An arginine on one strand of Protein veg, from Clostridia, places a long, positively charged side chain beside small and hydrophobic neighbours. This surface is the target of a 112-residue nanobody. The structures and binding effects described here all come from computational prediction, and none has been measured at the bench.

The target sequence, possibly a single domain of the protein, is: MIKPTKNIADIKQMVKACSYKHVAVRVNLGRNKILSYSGVLSGIYPALFTVKPDDTDFLGKTAYSYSDVLCGSVKIKQIQ

The starting nanobody is: EVQLVESGGGLVQAGGSLRLSCVASGITIKGKIMAWYRQPPGNERDWVATITSGKLLYADSVKGRFTVSRDNAKNTLYLQMNSLEPEDTATYYCWDFTYDIWGQGTLVTVSS

Numbering is sequential along each chain and follows no antibody scheme. The nanobody's CDR3 loop lies against the arginine, target R26, and its neighbours A24, V25, I34 and S36, and also reaches target K75 and K77. CDR1 meets target A24, Y37 and S38, while CDR2 and the framework extend to target H22, D54, I79 and Q80. All mutations are in the nanobody. Each design is built on and compared with the template, the best sequence so far.

## Design 1: Y99F

In CDR3, Y99 rests against target I34, and Y99F removes its hydroxyl group. The design ranks about level with the template and is set aside. Phenylalanine keeps the same contact, which suggests that the hydroxyl adds little.

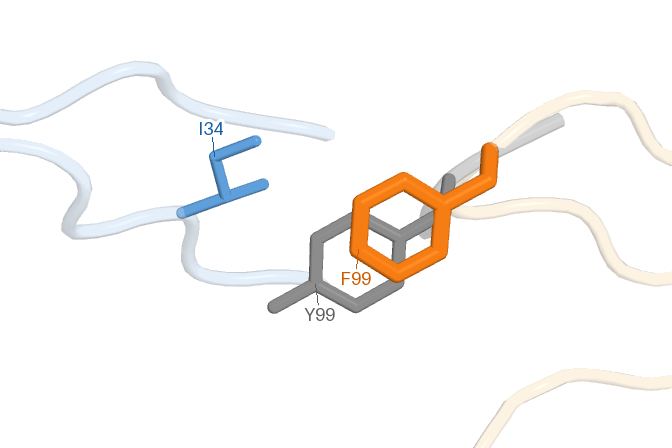
Y99F beside target I34, with the old side chain in gray, the new one in orange and the target in blue. Throughout, dashed lines are the polar contacts of just the one model drawn; the text follows the consensus of the predictions, so the two can differ.

## Design 2: I29V/G54K

Neither I29 in CDR1 nor G54 in CDR2 makes a lasting contact with the target. Together, I29V/G54K is predicted to improve binding greatly, and this design becomes the template. V29 remains clear of the target, but K54 lies against the target's loop residues D54 and D55, and nanobody T98 gains contact with target R26. A lysine plausibly suits this acidic loop, although no salt bridge appears and the two mutations cannot be credited separately.

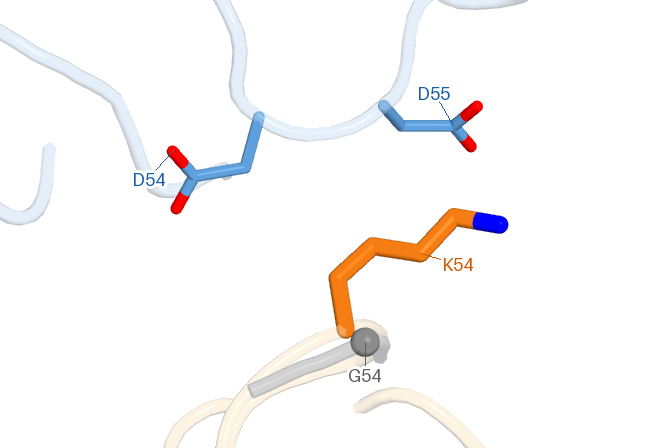
G54K with target D54 and D55.

## Design 3: T28D

T28D introduces a negative charge at a CDR1 position with no steady target contact. The score is essentially unchanged, so the template stays. Aspartate finds no partner either, as might be expected outside the interface.

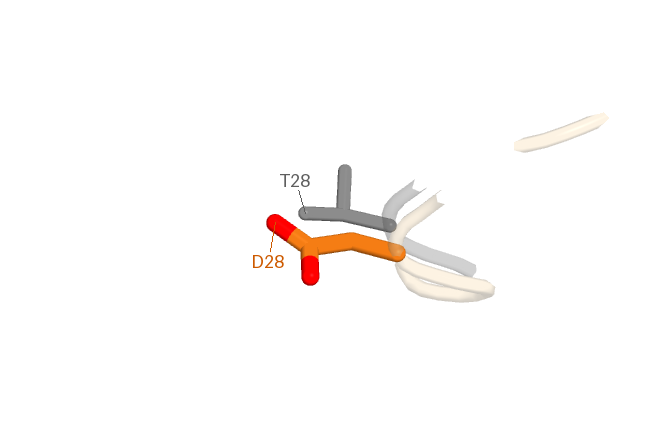
T28D, with no target residue near enough to draw.

## Design 4: I33L

I33 in CDR1 sits against target A24, S36, Y37 and S38, and I33L replaces it with its isomer. The design ranks far lower. Leucine retains the other contacts but loses target S36, and nanobody T98 leaves target R26. A new salt bridge from nanobody K55 to target D54 does not compensate. With size and hydrophobicity conserved, side-chain shape is the likely cause.

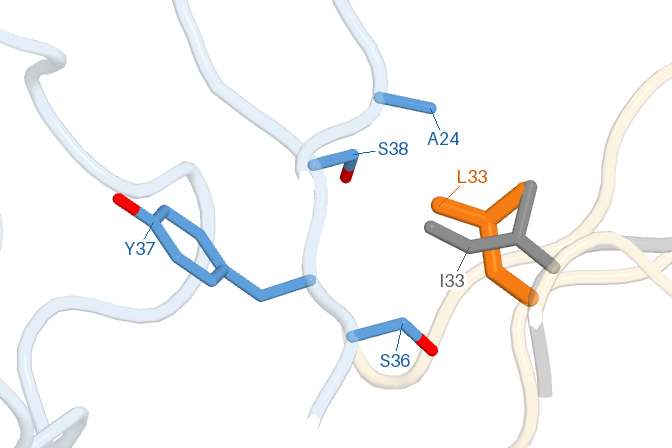
I33L with target A24, S36, Y37 and S38.

## Design 5: F97Q

The CDR3 residue F97 spans target A24, V25, R26, S36, K75 and K77. F97Q exchanges its ring for a polar amide. Binding is predicted to be severely impaired. The nanobody can no longer be placed with confidence, perhaps because glutamine cannot supply the broad nonpolar face that these residues meet.

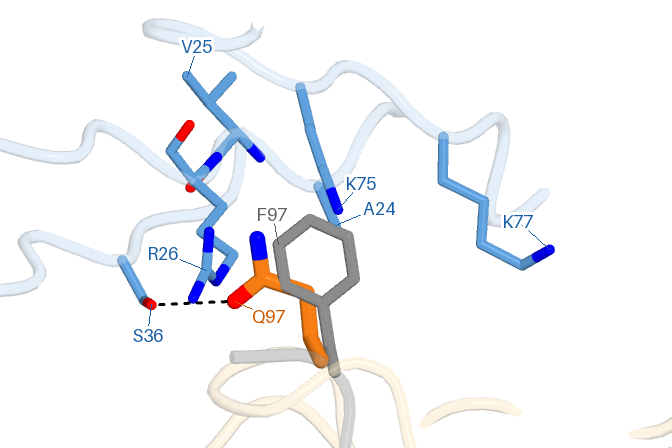
F97Q with target A24, V25, R26, S36, K75 and K77.

## Design 6: F97M

F97M puts a flexible hydrophobic chain in place of the ring that reaches from target A24 to the lysines. By the score, it is far inferior. Methionine holds target A24, V25 and R26 but loses S36, K75 and K77, and new contacts from nanobody W47 and T50 to target I79 do not offset this. Hydrophobicity alone appears insufficient.

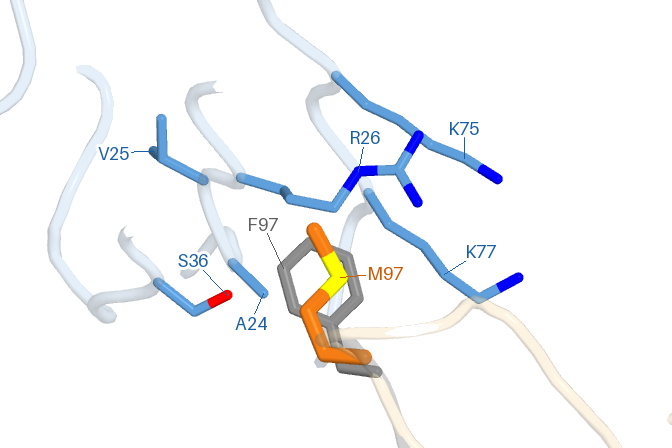
F97M with target A24, V25, R26, S36, K75 and K77.

## Design 7: I33T

I33T places a smaller, polar residue, branched like isoleucine, at the position facing target A24 and S36 to S38. This design ranks well below the template. Threonine gives up that whole patch and touches only target I79, while nanobody T98 loses target I34. Branching is apparently not enough without isoleucine's nonpolar bulk.

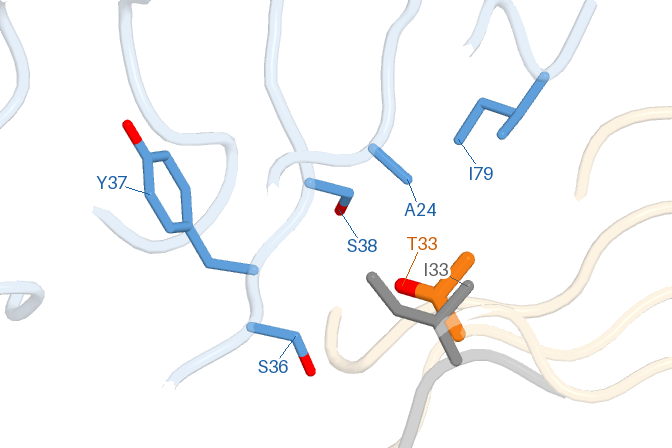
I33T with target A24, S36, Y37, S38 and I79.

## Design 8: T52N/F97Q

T52N alters a CDR2 residue that touches target S38, while F97Q removes the ring lying against target R26 and its neighbours. The pair is predicted to impair binding heavily. No reliable binding arrangement emerges. Since F97Q does this alone, the design shows only that T52N does not rescue it.

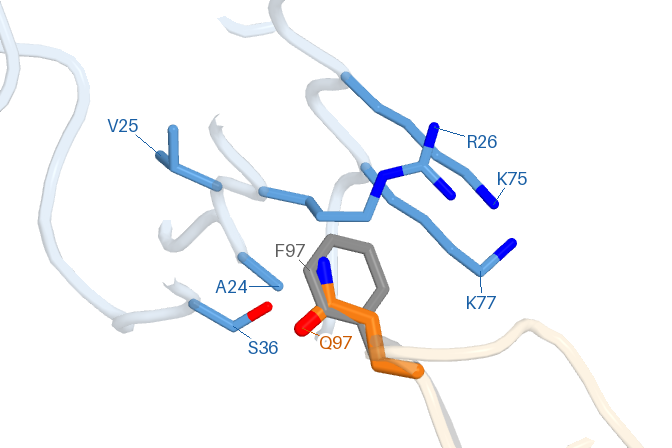
F97Q, with the variant laid onto the earlier design's pose, beside target A24, V25, R26, S36, K75 and K77.

## Design 9: F97G

F97G deletes the side chain that covers target A24 to R26, S36 and the lysines. The result ranks far lower. Glycine only grazes target R26 and S36, and nanobody T98 loses its contact with the former and its hydrogen bond to the latter. Nanobody W47 and T50 gain target I79 as L57 loses it. The ring may therefore help position its neighbours as well as fill space.

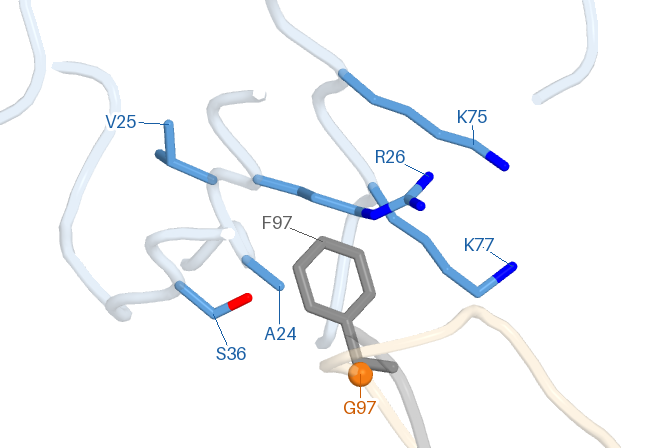
F97G with target A24, V25, R26, S36, K75 and K77.

## Design 10: D100G

D100 in CDR3 forms a salt bridge with target K75, and D100G removes the carboxylate. The design is inferior by the score. Glycine has no stable partner, and nanobody T98 loses both its backbone hydrogen bond and its packing with target R26. The charge pair may help hold CDR3 in place, though added flexibility could also contribute.

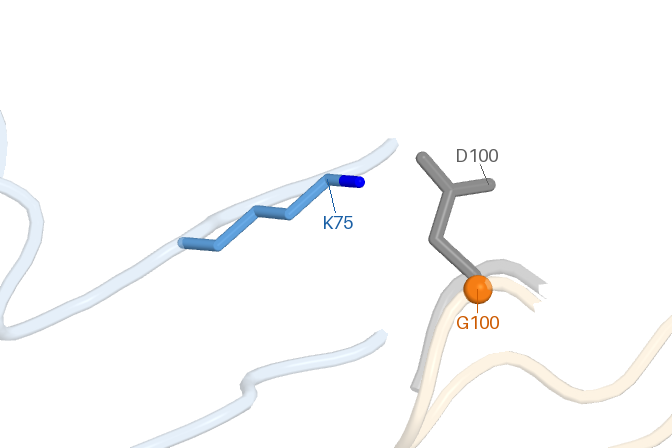
D100G with target K75.

## Design 11: F97D

F97D puts a negative charge where the ring meets target R26, K75, K77 and their uncharged neighbours. A large loss of binding is predicted. Aspartate forms a salt bridge and a backbone hydrogen bond with target R26 but abandons the ring's other partners, and nanobody T98 loses target R26 and I34. Even with contacts gained at target I79, charge pairing seems a poor substitute for broad packing.

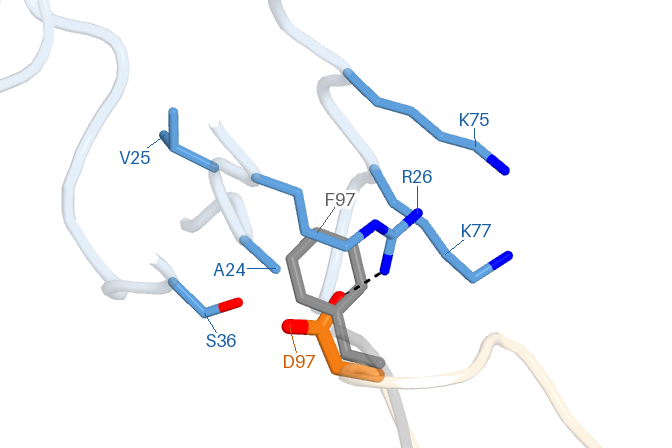
F97D with target A24, V25, R26, S36, K75 and K77.

## Design 12: L57S

L57 in CDR2 leans on target I79 and Q80, and L57S makes it small and polar. The ranking hardly moves, and the template is retained. Serine hydrogen-bonds to the backbone of target Q80, which may offset the lost packing. Other contacts lapse, including the salt bridge from nanobody D100 to target K75, so that bridge cannot be indispensable in every setting.

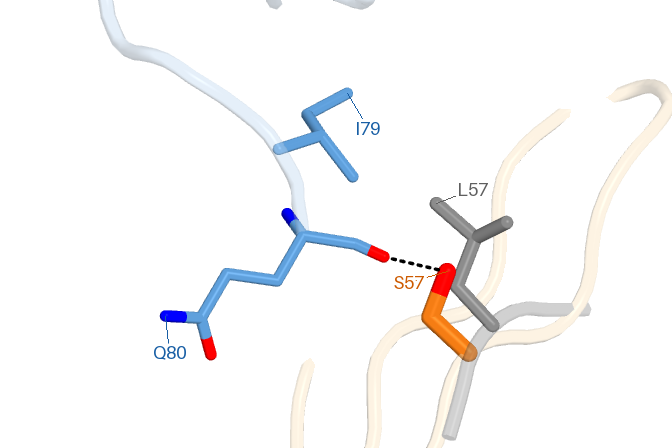
L57S with target I79 and Q80.

## Design 13: I33L/T52S

I33L/T52S conservatively changes two residues that touch target S38, with I33 also meeting target A24, S36 and Y37. The combination is markedly inferior by the score. S52 gains a hydrogen bond to target S38, but L33 again misses target S36 and nanobody T98 again leaves target R26. I33L alone can account for the result, leaving the effect of T52S unresolved.

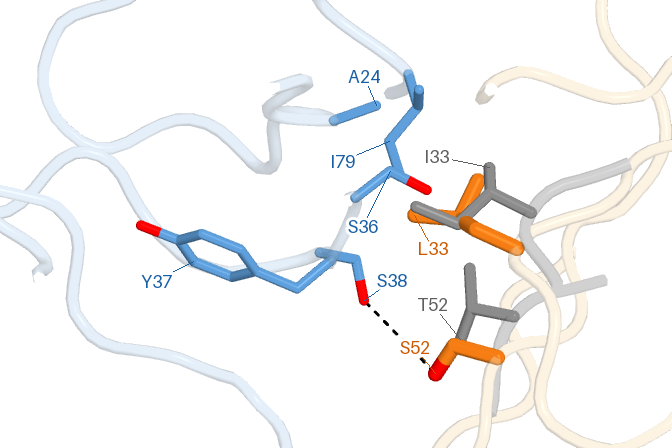
I33L/T52S with target A24, S36, Y37, S38 and I79.

## Design 14: T98E

T98 in CDR3 contacts target R26, I34 and S36, hydrogen-bonding to S36 and, through the backbone, to R26. T98E makes it longer and acidic. This design ranks higher and becomes the template. Glutamate keeps both hydrogen bonds and the contact with target I34, though not the packing on R26. Nanobody I33 and W47 now reach target I79, and T50 hydrogen-bonds to its backbone. A negative charge may suit this basic region, but no new salt bridge forms, and similar I79 contacts occur in lower-ranked designs, so the cause is uncertain.

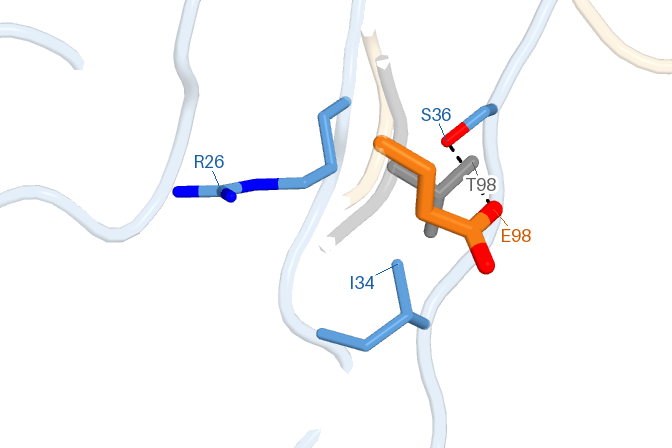
T98E with target R26, I34 and S36.

## Design 15: I33Y

In the new template, I33 touches target A24, Y37, S38 and I79. I33Y introduces a large aromatic side chain there. The mutation is predicted to impair binding sharply. The complex has no dependable modelled arrangement, plausibly because tyrosine is too bulky for a space that isoleucine fits closely.

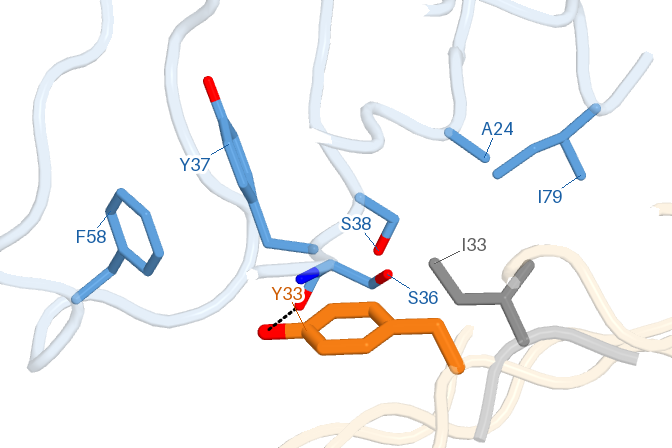
I33Y with target A24, S36, Y37, S38, F58 and I79.

## Design 16: F97I

F97I substitutes a branched aliphatic residue for the ring, which now contacts target A24, V25, R26, K75 and K77. The design falls far down the ranking. Like methionine, isoleucine keeps target A24 to R26 but misses the lysines, and nanobody E98 loses its hydrogen bond to target S36. New polar contacts elsewhere do not compensate. Spanning this patch probably requires the ring's flat breadth.

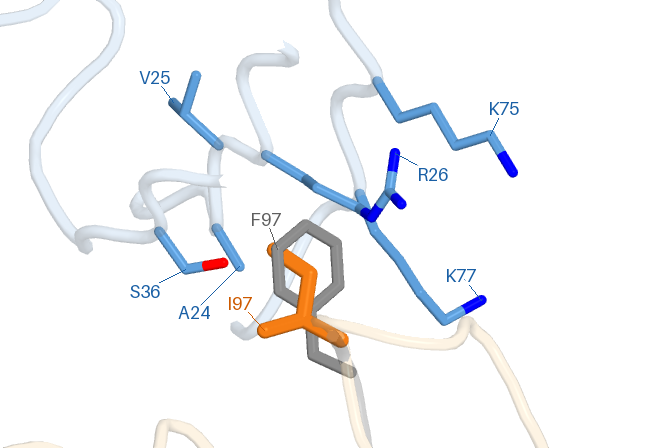
F97I with target A24, V25, R26, S36, K75 and K77.

## Design 17: D100Q

D100Q replaces the salt-bridge partner of target K75 with a neutral amide. By the score, the design is greatly inferior. Glutamine still touches the lysine but cannot pair with its charge. Nanobody F97 loses target K75 and E98 loses its hydrogen bond to target S36, although nanobody K54 gains a salt bridge to target D55. As with glycine, removing the aspartate seems to unsettle neighbouring CDR3 contacts.

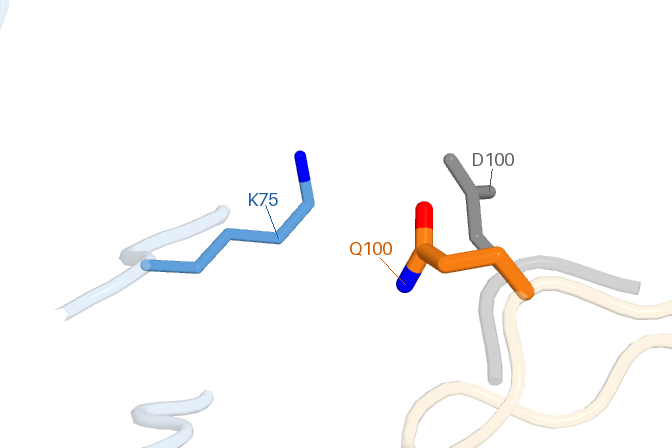
D100Q with target K75.

## Design 18: K32R

K32 in CDR1 has no persistent target contact, and K32R preserves its charge. The mutation is predicted to improve binding and is carried forward. Arginine also stays off the target, while nanobody E98 gains packing against target R26. An indirect effect on the loops is possible, but the contacts do not establish one.

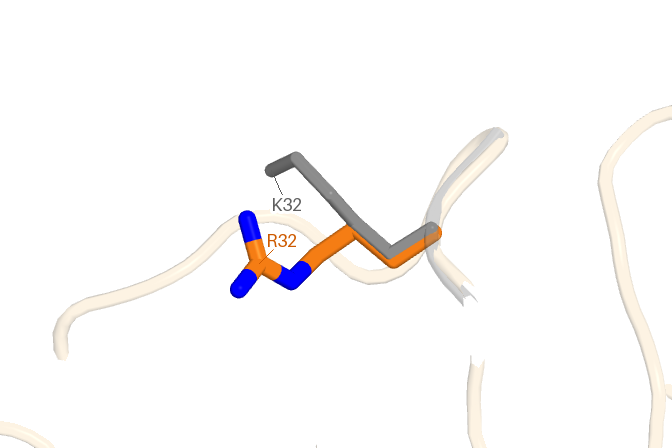
K32R, with no target residue close enough to show.

## What the target asks of a binder

Design 18 is the best overall. It carries I29V/K32R/G54K/T98E, ranks far above the starting nanobody and has a confidently predicted interface.

Its sequence is: EVQLVESGGGLVQAGGSLRLSCVASGITVKGRIMAWYRQPPGNERDWVATITSKKLLYADSVKGRFTVSRDNAKNTLYLQMNSLEPEDTATYYCWDFEYDIWGQGTLVTVSS

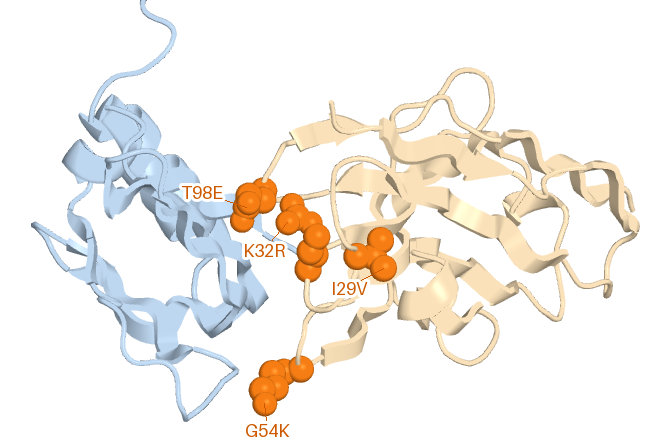
The final complex, with the target in pale blue, the nanobody in pale orange and the side chains that differ from the start as orange spheres.

The predictions favor an interface built on nanobody F97 and I33. Position 97 needs a broad hydrophobic face reaching from target A24, V25 and R26 to K75 and K77; phenylalanine provides it, and no other aromatic was tried. Position 33 needs isoleucine's size and shape against target A24, Y37 and S38. Around this core, the favored nanobody residues are aspartate at 100, opposite target K75, and glutamate at 98, beside target R26 and S36. Lysine at 54 faces the target's acidic loop, though its benefit is seen only together with V29, and arginine at 32 appears to help indirectly.

Nanobody positions 28, 57 and 99 each tolerate the one substitution tried. The changes to avoid, on these predictions, are neutralising D100, reshaping I33, and trading the F97 ring for an aliphatic, polar or absent side chain, even when a new salt bridge or hydrogen bond comes with the exchange.